Biochemist: The target is a cysteine desulfurase from Periweissella, or possibly one domain of it, and the binder is an antibody Fv.

The target sequence is: MAFDKQVQLLGDTDTYSVHPSIKKYSLMDTGFIQQNSGAYQLMRQLEPNKAFNASFKLKIVFAQDLSGFKMKTVNALGNTVINIFTHKNSEVLTQQFHFYIQELVDREILVKD

The starting Fv is: VH: QVQLQESGPGLVKPSETLSLTCTVSGFSVGKYRNHWVRQAPGKGLEWLGVIGFYGWTSYNTPFTSRLTISVDTSKNQFSLKLSSVTAADTAVYYCARQDFSGLDHWGQGTLVTVSS VL: EIVLTQSPDFQSVTPKEKVTITCRASQSVDFFLHWYQQKPDQSPKLLIKHASTLLSGIPSRFSGSGSGTDFTLTINSLEAEDAATYYCQQDLDIPFTFGQGTKLEIK

Structure prediction before any mutation:
Amino acid sequence: MAFDKQVQLLGDTDTYSVHPSIKKYSLMDTGFIQQNSGAYQLMRQLEPNKAFNASFKLKIVFAQDLSGFKMKTVNALGNTVINIFTHKNSEVLTQQFHFYIQELVDREILVKD
Amino acid sequence: QVQLQESGPGLVKPSETLSLTCTVSGFSVGKYRNHWVRQAPGKGLEWLGVIGFYGWTSYNTPFTSRLTISVDTSKNQFSLKLSSVTAADTAVYYCARQDFSGLDHWGQGTLVTVSS
Amino acid sequence: EIVLTQSPDFQSVTPKEKVTITCRASQSVDFFLHWYQQKPDQSPKLLIKHASTLLSGIPSRFSGSGSGTDFTLTINSLEAEDAATYYCQQDLDIPFTFGQGTKLEIK
Repeated sequence: MAFDKQVQLLGDTDTYSVHPSIKKYSLMDTGFIQQNSGAYQLMRQLEPNKAFNASFKLKIVFAQDLSGFKMKTVNALGNTVINIFTHKNSEVLTQQFHFYIQELVDREILVKD
Repeated sequence: QVQLQESGPGLVKPSETLSLTCTVSGFSVGKYRNHWVRQAPGKGLEWLGVIGFYGWTSYNTPFTSRLTISVDTSKNQFSLKLSSVTAADTAVYYCARQDFSGLDHWGQGTLVTVSS
Repeated sequence: EIVLTQSPDFQSVTPKEKVTITCRASQSVDFFLHWYQQKPDQSPKLLIKHASTLLSGIPSRFSGSGSGTDFTLTINSLEAEDAATYYCQQDLDIPFTFGQGTKLEIK
């Protein structure tokens, strides 16, 4: 899957873009971990009452050069995309998503379009 | 008004720990990345390290074993401890704030002399 | 570590002349290059961020240019109060680094 400068989650009405002043250390101090490919990955649980391995997850991956990213919400195994906006527990799921995404916006990693 | 002010002893004996505090006002210490920079007499600026979000710290390579930067959000302060000092650590020490990019506000600096 | 090398180290300058100071990075810092002025016995003062953006209150005779590895600070018509040491600094990557400094003196 190619990295994009602008991403919209399945079912979301909002779109997010790479912040024009994004820096590698900003990813590090917000919890991204550099992968063997050189890409930067963040994984966050969306169900606060579950263990991490049993929870739906927010997954964000930045290209090594920060030119683009991928973002999706997935099941606990990470193999199926979840529409958190239409899910029966959407209130909790979207609240957690917005909490995490707002931090990335505040830290100048993403821009909300 | 954004202000930063360094405080601490101006004289430290060799082998002891240099301890400085930066008190900030006009902003919340936890909402910015905050830095320590020093300048030996007649020399250039030397970056020591940063404390950022959630207690994240990073130190310049020569100081990784001796330097600790910490934050106290309840007092709106961040601090420096440099252990095992020598005469080579004599310098003016500055605290500075990073707003997005660049160190936009600096303290007045405090001279620390390492001498017997 | 990204090394910043300034040129010249020292310059004695006549008032009203144009002054050019260069900063070269050992690898690209994109536009994450900043300029500071430090007058004797004072703290450094941020003049220009992102290579070319003047901070509020900085005289328009100061300008910056460049991207990547080659950057320039220009003082278009030098005034006596501009006697100071000037530093470039990058914050693209840790550790943050400063150039060695350029001292300007008035003839």

Where do they meet?

Structural biologist: At a largely helical site made of Y25, S26, M28, D29, T30, E103, D106 and R107, with S21, K23 and E108 in loops. Target residues have no prefix, while H: and L: mark the antibody's heavy and light chains, each numbered sequentially. Every structure here is computed, and each effect rests on a model's rating of the interface, with nothing measured. We compare each variant with the reference, the best design so far.

Biochemist: In CDR-H1, H:R33 lies against Y25 and D29, hydrogen-bonds to S26 and forms a salt bridge with D29. What does H:R33S do?

Structural biologist: It scores far below the reference, and the model cannot place the antibody reliably. Serine is short and neutral, so it presumably supplies neither the reach nor the charge of arginine.

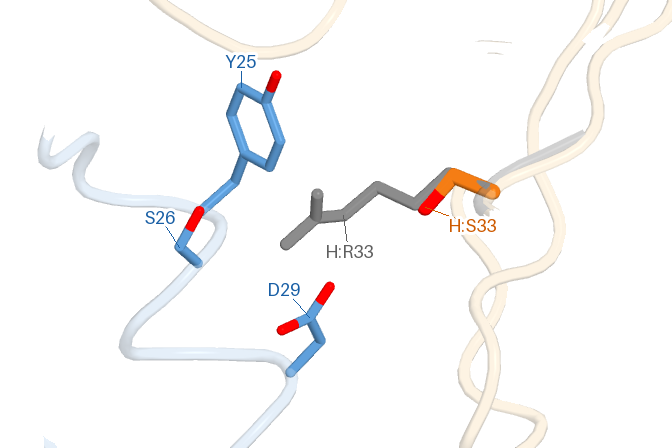
H:R33S is laid onto the reference pose near Y25, S26 and D29, with the old side chain gray, the new one orange and target residues blue. The close-ups each come from a single predicted structure, whose polar contacts are dashed; some don't hold up in repeat predictions, and the text doesn't count them.

Biochemist: L:D91, in CDR-L3, has a salt bridge with K23 and a backbone hydrogen bond to Y25. What about L:D91W?

Structural biologist: That is a much poorer predicted binder, with no dependable docking. The swap removes a charge partner for K23, and the bulky indole may also crowd the site.

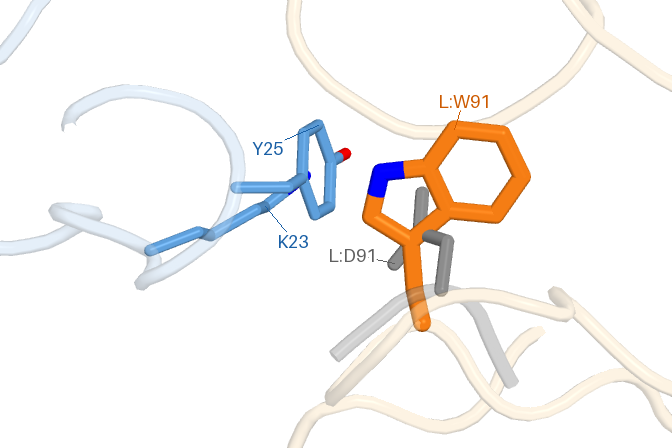
L:D91W is overlaid on the reference pose beside K23 and Y25.

Biochemist: In CDR-H2, H:Y54 hydrogen-bonds to E103. How does H:Y54W fare?

Structural biologist: It comes out about level, so tyrosine stays. Tryptophan rests against E103 without the hydrogen bond, suggesting that the bond is dispensable or that packing makes up for it.

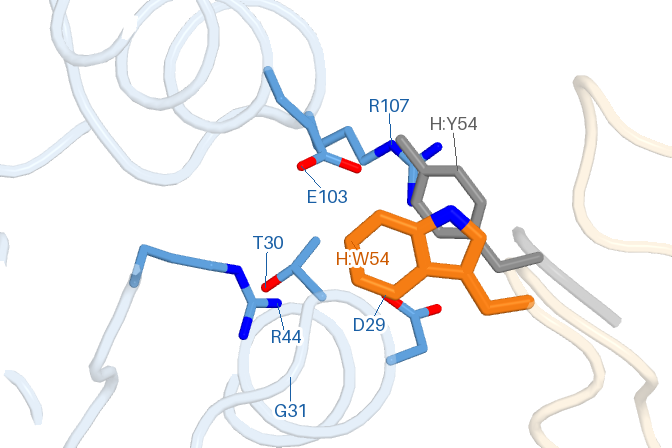
H:Y54W is shown with nearby target residues, including T30, E103 and R107.

Biochemist: Its neighbor H:F53 presses against D29 and R107. What happens with H:F53D?

Structural biologist: Predicted affinity decreases sharply, and the binding arrangement becomes uncertain. Aspartate could in principle pair with R107, but it gives up the ring's packing and probably brings a negative charge too near D29.

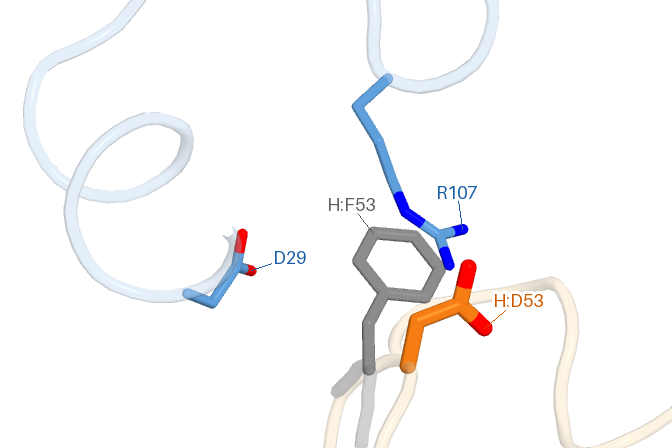
H:F53D is superimposed on the reference pose with D29 and R107.

Biochemist: In the same loop, H:W56 leans on D29. And H:W56R?

Structural biologist: It falls far behind in the prediction. There is no trustworthy pose to inspect, but a positive charge near D29 is apparently no substitute for a broad aromatic surface at this position.

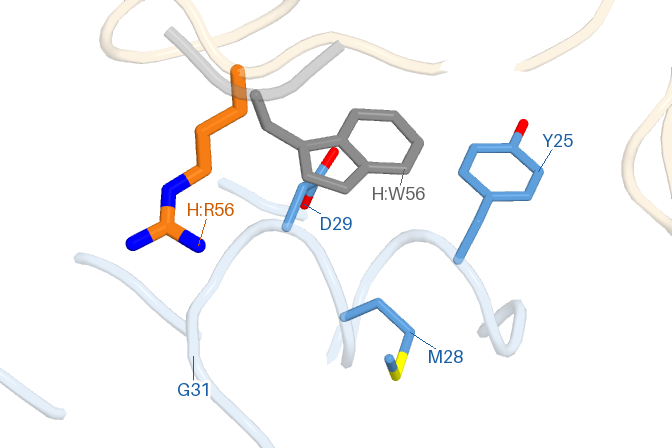
H:W56R is placed on the reference pose near Y25, M28 and D29.

Biochemist: L:L92, in CDR-L3, only grazes K23 and Y25. What comes of L:L92K?

Structural biologist: It scores above the reference and is carried forward. Lysine makes the same glancing contacts, so they do not explain the gain.

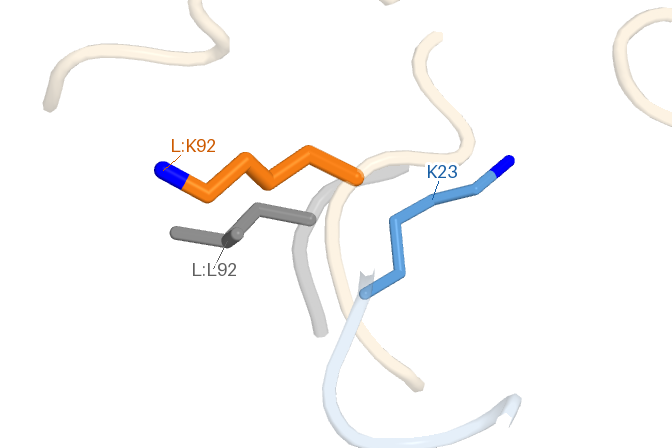
L:L92K is shown beside the target's K23.

Biochemist: In that new reference, H:F100 of CDR-H3 sits against E108. What does H:F100N give?

Structural biologist: A better predicted binder, which becomes the reference. H:N100 has a backbone hydrogen bond to K23, hydrogen-bonds to the backbone of D106, and nestles against R107 and E108. A small amide likely suits this polar patch better than a phenyl ring does.

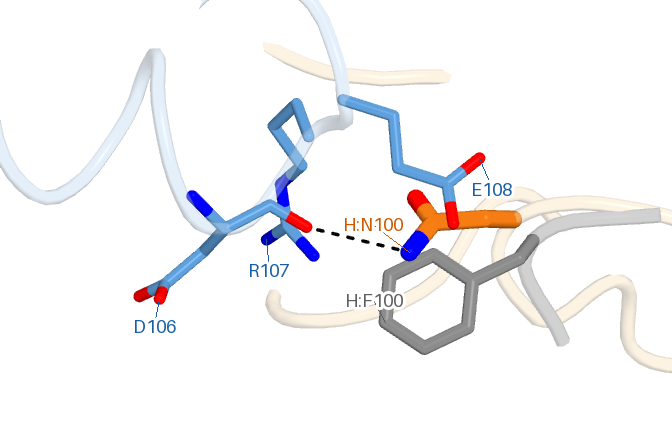
H:F100N is shown with D106, R107 and E108.

Biochemist: Back in CDR-L3, L:F96 contacts Y25. How does L:F96W compare?

Structural biologist: Predicted affinity is essentially unchanged, and the swap is not kept. The larger ring only brushes Y25, which hints that close packing here contributes little.

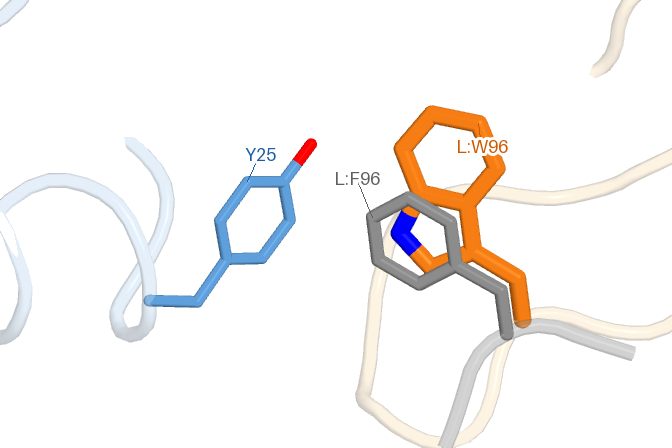
L:F96W is shown next to Y25.

Biochemist: And if L:F96I puts a branched side chain in place of that ring against Y25?

Structural biologist: It scores about the same, so phenylalanine remains. Isoleucine has no consistent contact with the target, while L:D91 gains a backbone hydrogen bond to K23. Both swaps point to a tolerant position.

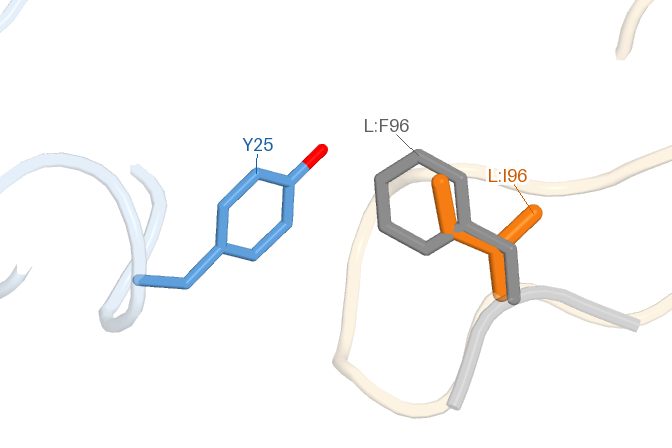
L:F96I is shown next to Y25.

Biochemist: L:D91I replaces the aspartate that pairs with K23 and has a backbone hydrogen bond to Y25. What follows?

Structural biologist: The variant comes out far behind in the prediction. Isoleucine hardly reaches K23 or Y25, and H:W56 loses the contact it makes with Y25 in the current reference. With tryptophan also costly, the likely common cause is losing the carboxylate beside K23.

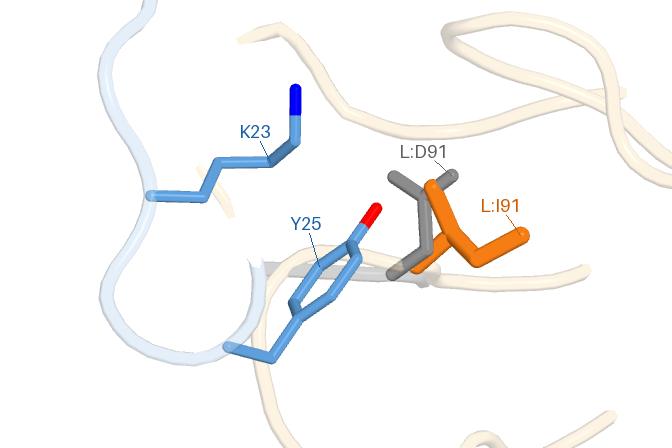
L:D91I is shown with K23 and Y25.

Biochemist: H:N100 has its hydrogen bonds with K23 and D106 and lies against R107 and E108. What about H:N100D?

Structural biologist: Predicted affinity decreases, so asparagine stays. Aspartate puts its negative charge close to E108, and H:K31 loses a backbone hydrogen bond to R107. The shape is nearly identical, so I suspect repulsion and the missing amide hydrogen-bond donor.

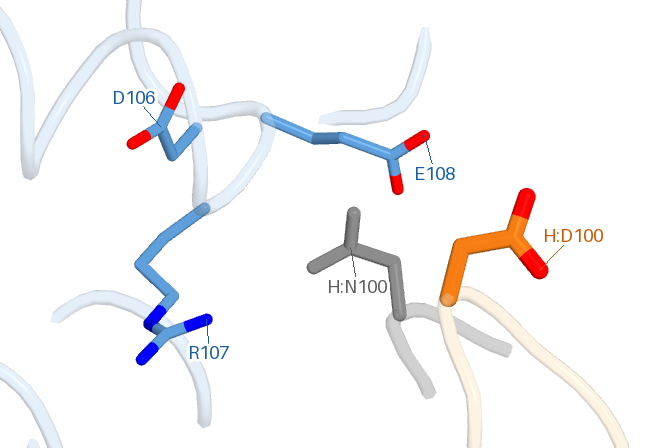
H:N100D is shown with D106, R107 and E108.

Biochemist: H:W56 now rests on Y25, M28 and D29. How does H:W56F do?

Structural biologist: It is roughly on a par with the reference, which keeps tryptophan. Phenylalanine still covers M28 and D29 but gives up Y25, so a smaller aromatic ring seems sufficient.

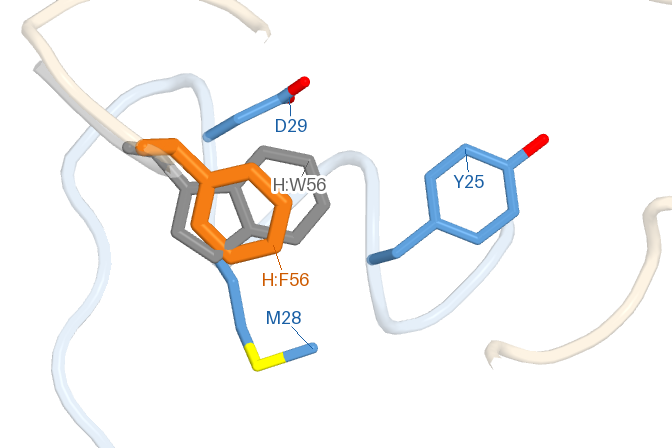
H:W56F is shown with Y25, M28 and D29.

Biochemist: H:R33E reverses the charge of the arginine that engages Y25, S26 and D29. Where does it land?

Structural biologist: Far below the reference in score, with no convincing placement on the target. Glutamate would face D29 with a like charge, probably turning an attraction into a repulsion.

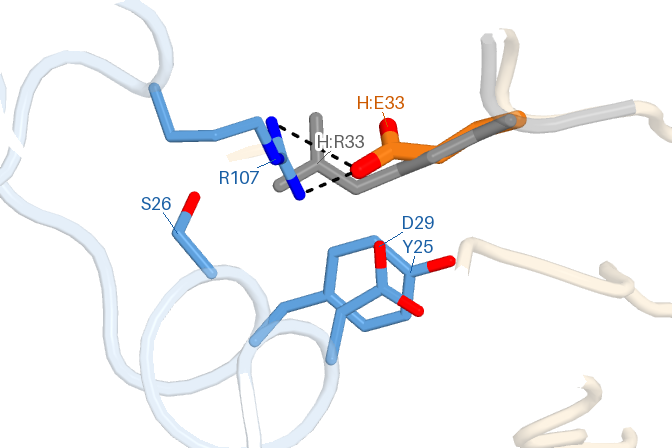
H:R33E is shown with Y25, S26, D29 and R107.

Biochemist: What if H:W56D replaces the ring lying across Y25, M28 and D29?

Structural biologist: That makes a far poorer predicted binder. The new carboxylate sits near that of D29, and although H:Y54 gains contact with D29, this does not compensate. Repulsion may contribute, but since arginine is also costly and phenylalanine is tolerated, lost aromatic packing best fits the whole set.

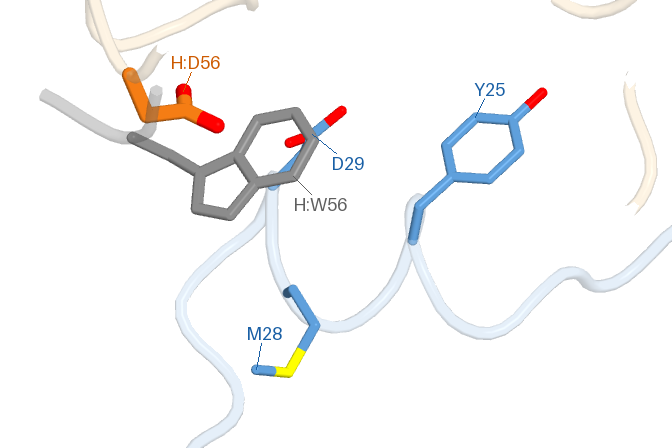
H:W56D is shown with Y25, M28 and D29.

Biochemist: H:K31, in CDR-H1, has that backbone hydrogen bond to R107. What is the effect of H:K31S?

Structural biologist: The prediction hardly moves, and lysine stays. Serine makes no lasting contact with the target, so the bond appears to matter little.

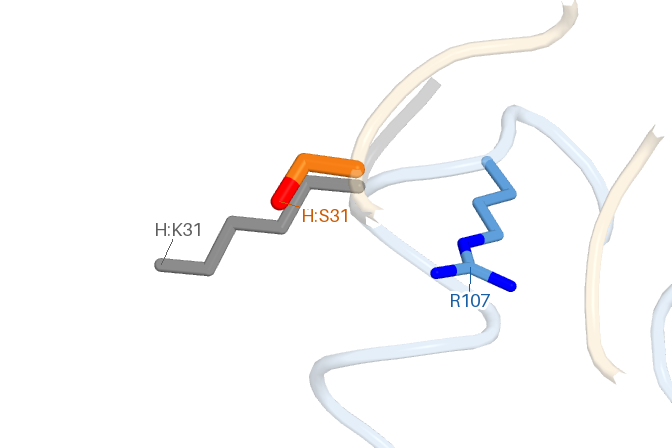
H:K31S is shown beside R107.

Biochemist: And H:K31G, which removes the side chain from the same residue bonded to R107?

Structural biologist: It also scores about level and is not adopted. Glycine keeps the backbone hydrogen bond, which needs no side chain. The lysine's length and charge seem to add little.

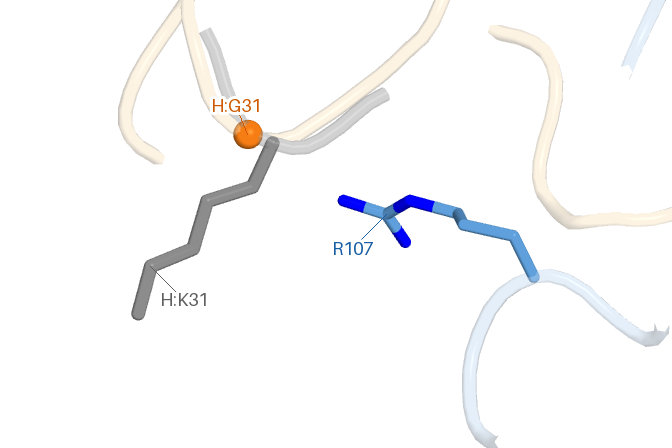
H:K31G is shown beside R107.

Biochemist: H:R33H puts an imidazole where arginine meets Y25, S26 and D29. How does that go?

Structural biologist: Predicted affinity decreases steeply, and the model settles on no reliable complex. Histidine is shorter and mostly uncharged at neutral pH. Taken with serine and glutamate, it suggests that this position needs both reach and positive charge.

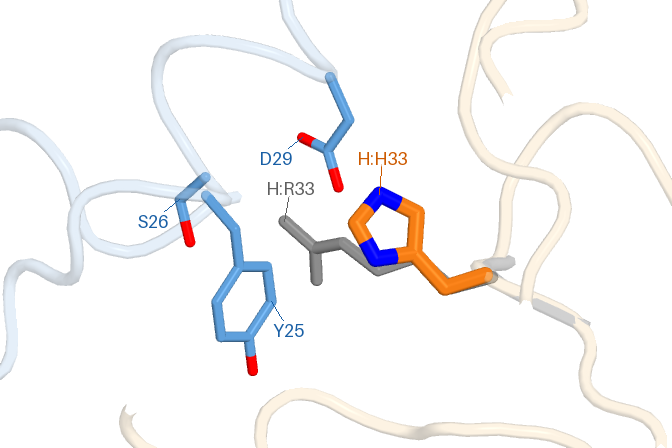
H:R33H is laid onto the reference pose near Y25, S26 and D29.

Biochemist: H:G52, in CDR-H2, has no persistent contact with the target. What does H:G52S do?

Structural biologist: It comes out ahead in the prediction and becomes the reference. Serine touches D29 and hydrogen-bonds to it, while H:F53 gains contact with T30 and H:W56 loses contact with Y25. The small hydroxyl probably helps by giving D29 another partner without crowding the neighboring rings.

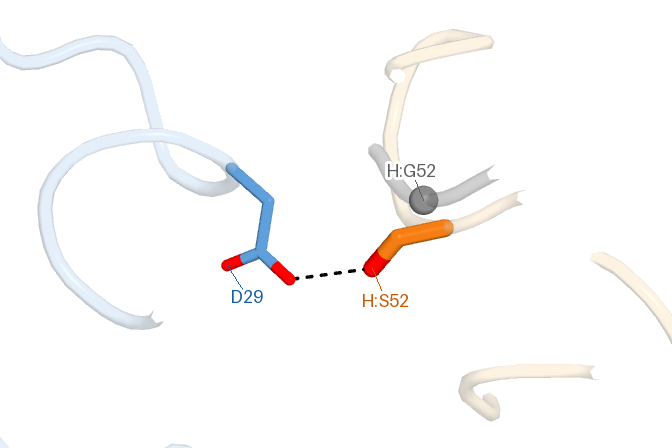
H:G52S is shown beside D29.

Biochemist: Which design ranks highest overall?

Structural biologist: The one carrying L:L92K, H:F100N and H:G52S. It scores far above the starting Fv, and its interface is predicted with confidence.

Its sequence is: VH: QVQLQESGPGLVKPSETLSLTCTVSGFSVGKYRNHWVRQAPGKGLEWLGVISFYGWTSYNTPFTSRLTISVDTSKNQFSLKLSSVTAADTAVYYCARQDNSGLDHWGQGTLVTVSS VL: EIVLTQSPDFQSVTPKEKVTITCRASQSVDFFLHWYQQKPDQSPKLLIKHASTLLSGIPSRFSGSGSGTDFTLTINSLEAEDAATYYCQQDKDIPFTFGQGTKLEIK

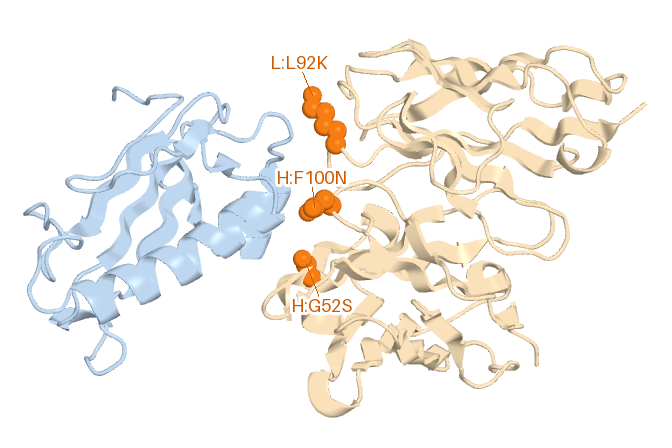
The whole final complex is shown with the target pale blue, the binder pale orange and the side chains that differ from the start as orange spheres.

Biochemist: So what does this target want from a binder?

Structural biologist: The predictions favor an interface built around D29, Y25 and K23. Around D29, they favor arginine at H:33 for the salt bridge, serine at H:52 for a hydrogen bond, and aromatic rings at H:53 and H:56, where the latter can be tryptophan or phenylalanine. Beside K23 and Y25 they favor aspartate at L:91, although the final model shows only its backbone hydrogen bond to Y25, which leaves the role of its salt bridge uncertain. Near D106 and E108 they prefer a neutral amide at H:100. Lysine is preferred to leucine at L:92, for no evident structural reason.

H:31, H:54 and L:96 tolerate the swaps tried. H:Q98 and L:I94 contact Y25, and H:S101 and L:F32 contact K23, but no variant tests their importance.

The predictions argue against shortening H:R33 or reversing its charge, putting a hydrophobic side chain at L:91, and placing acids at H:53, H:56 or H:100, close to the target's own carboxylates. Even a complementary charge is disfavored when it takes the place of the aromatic ring at H:56.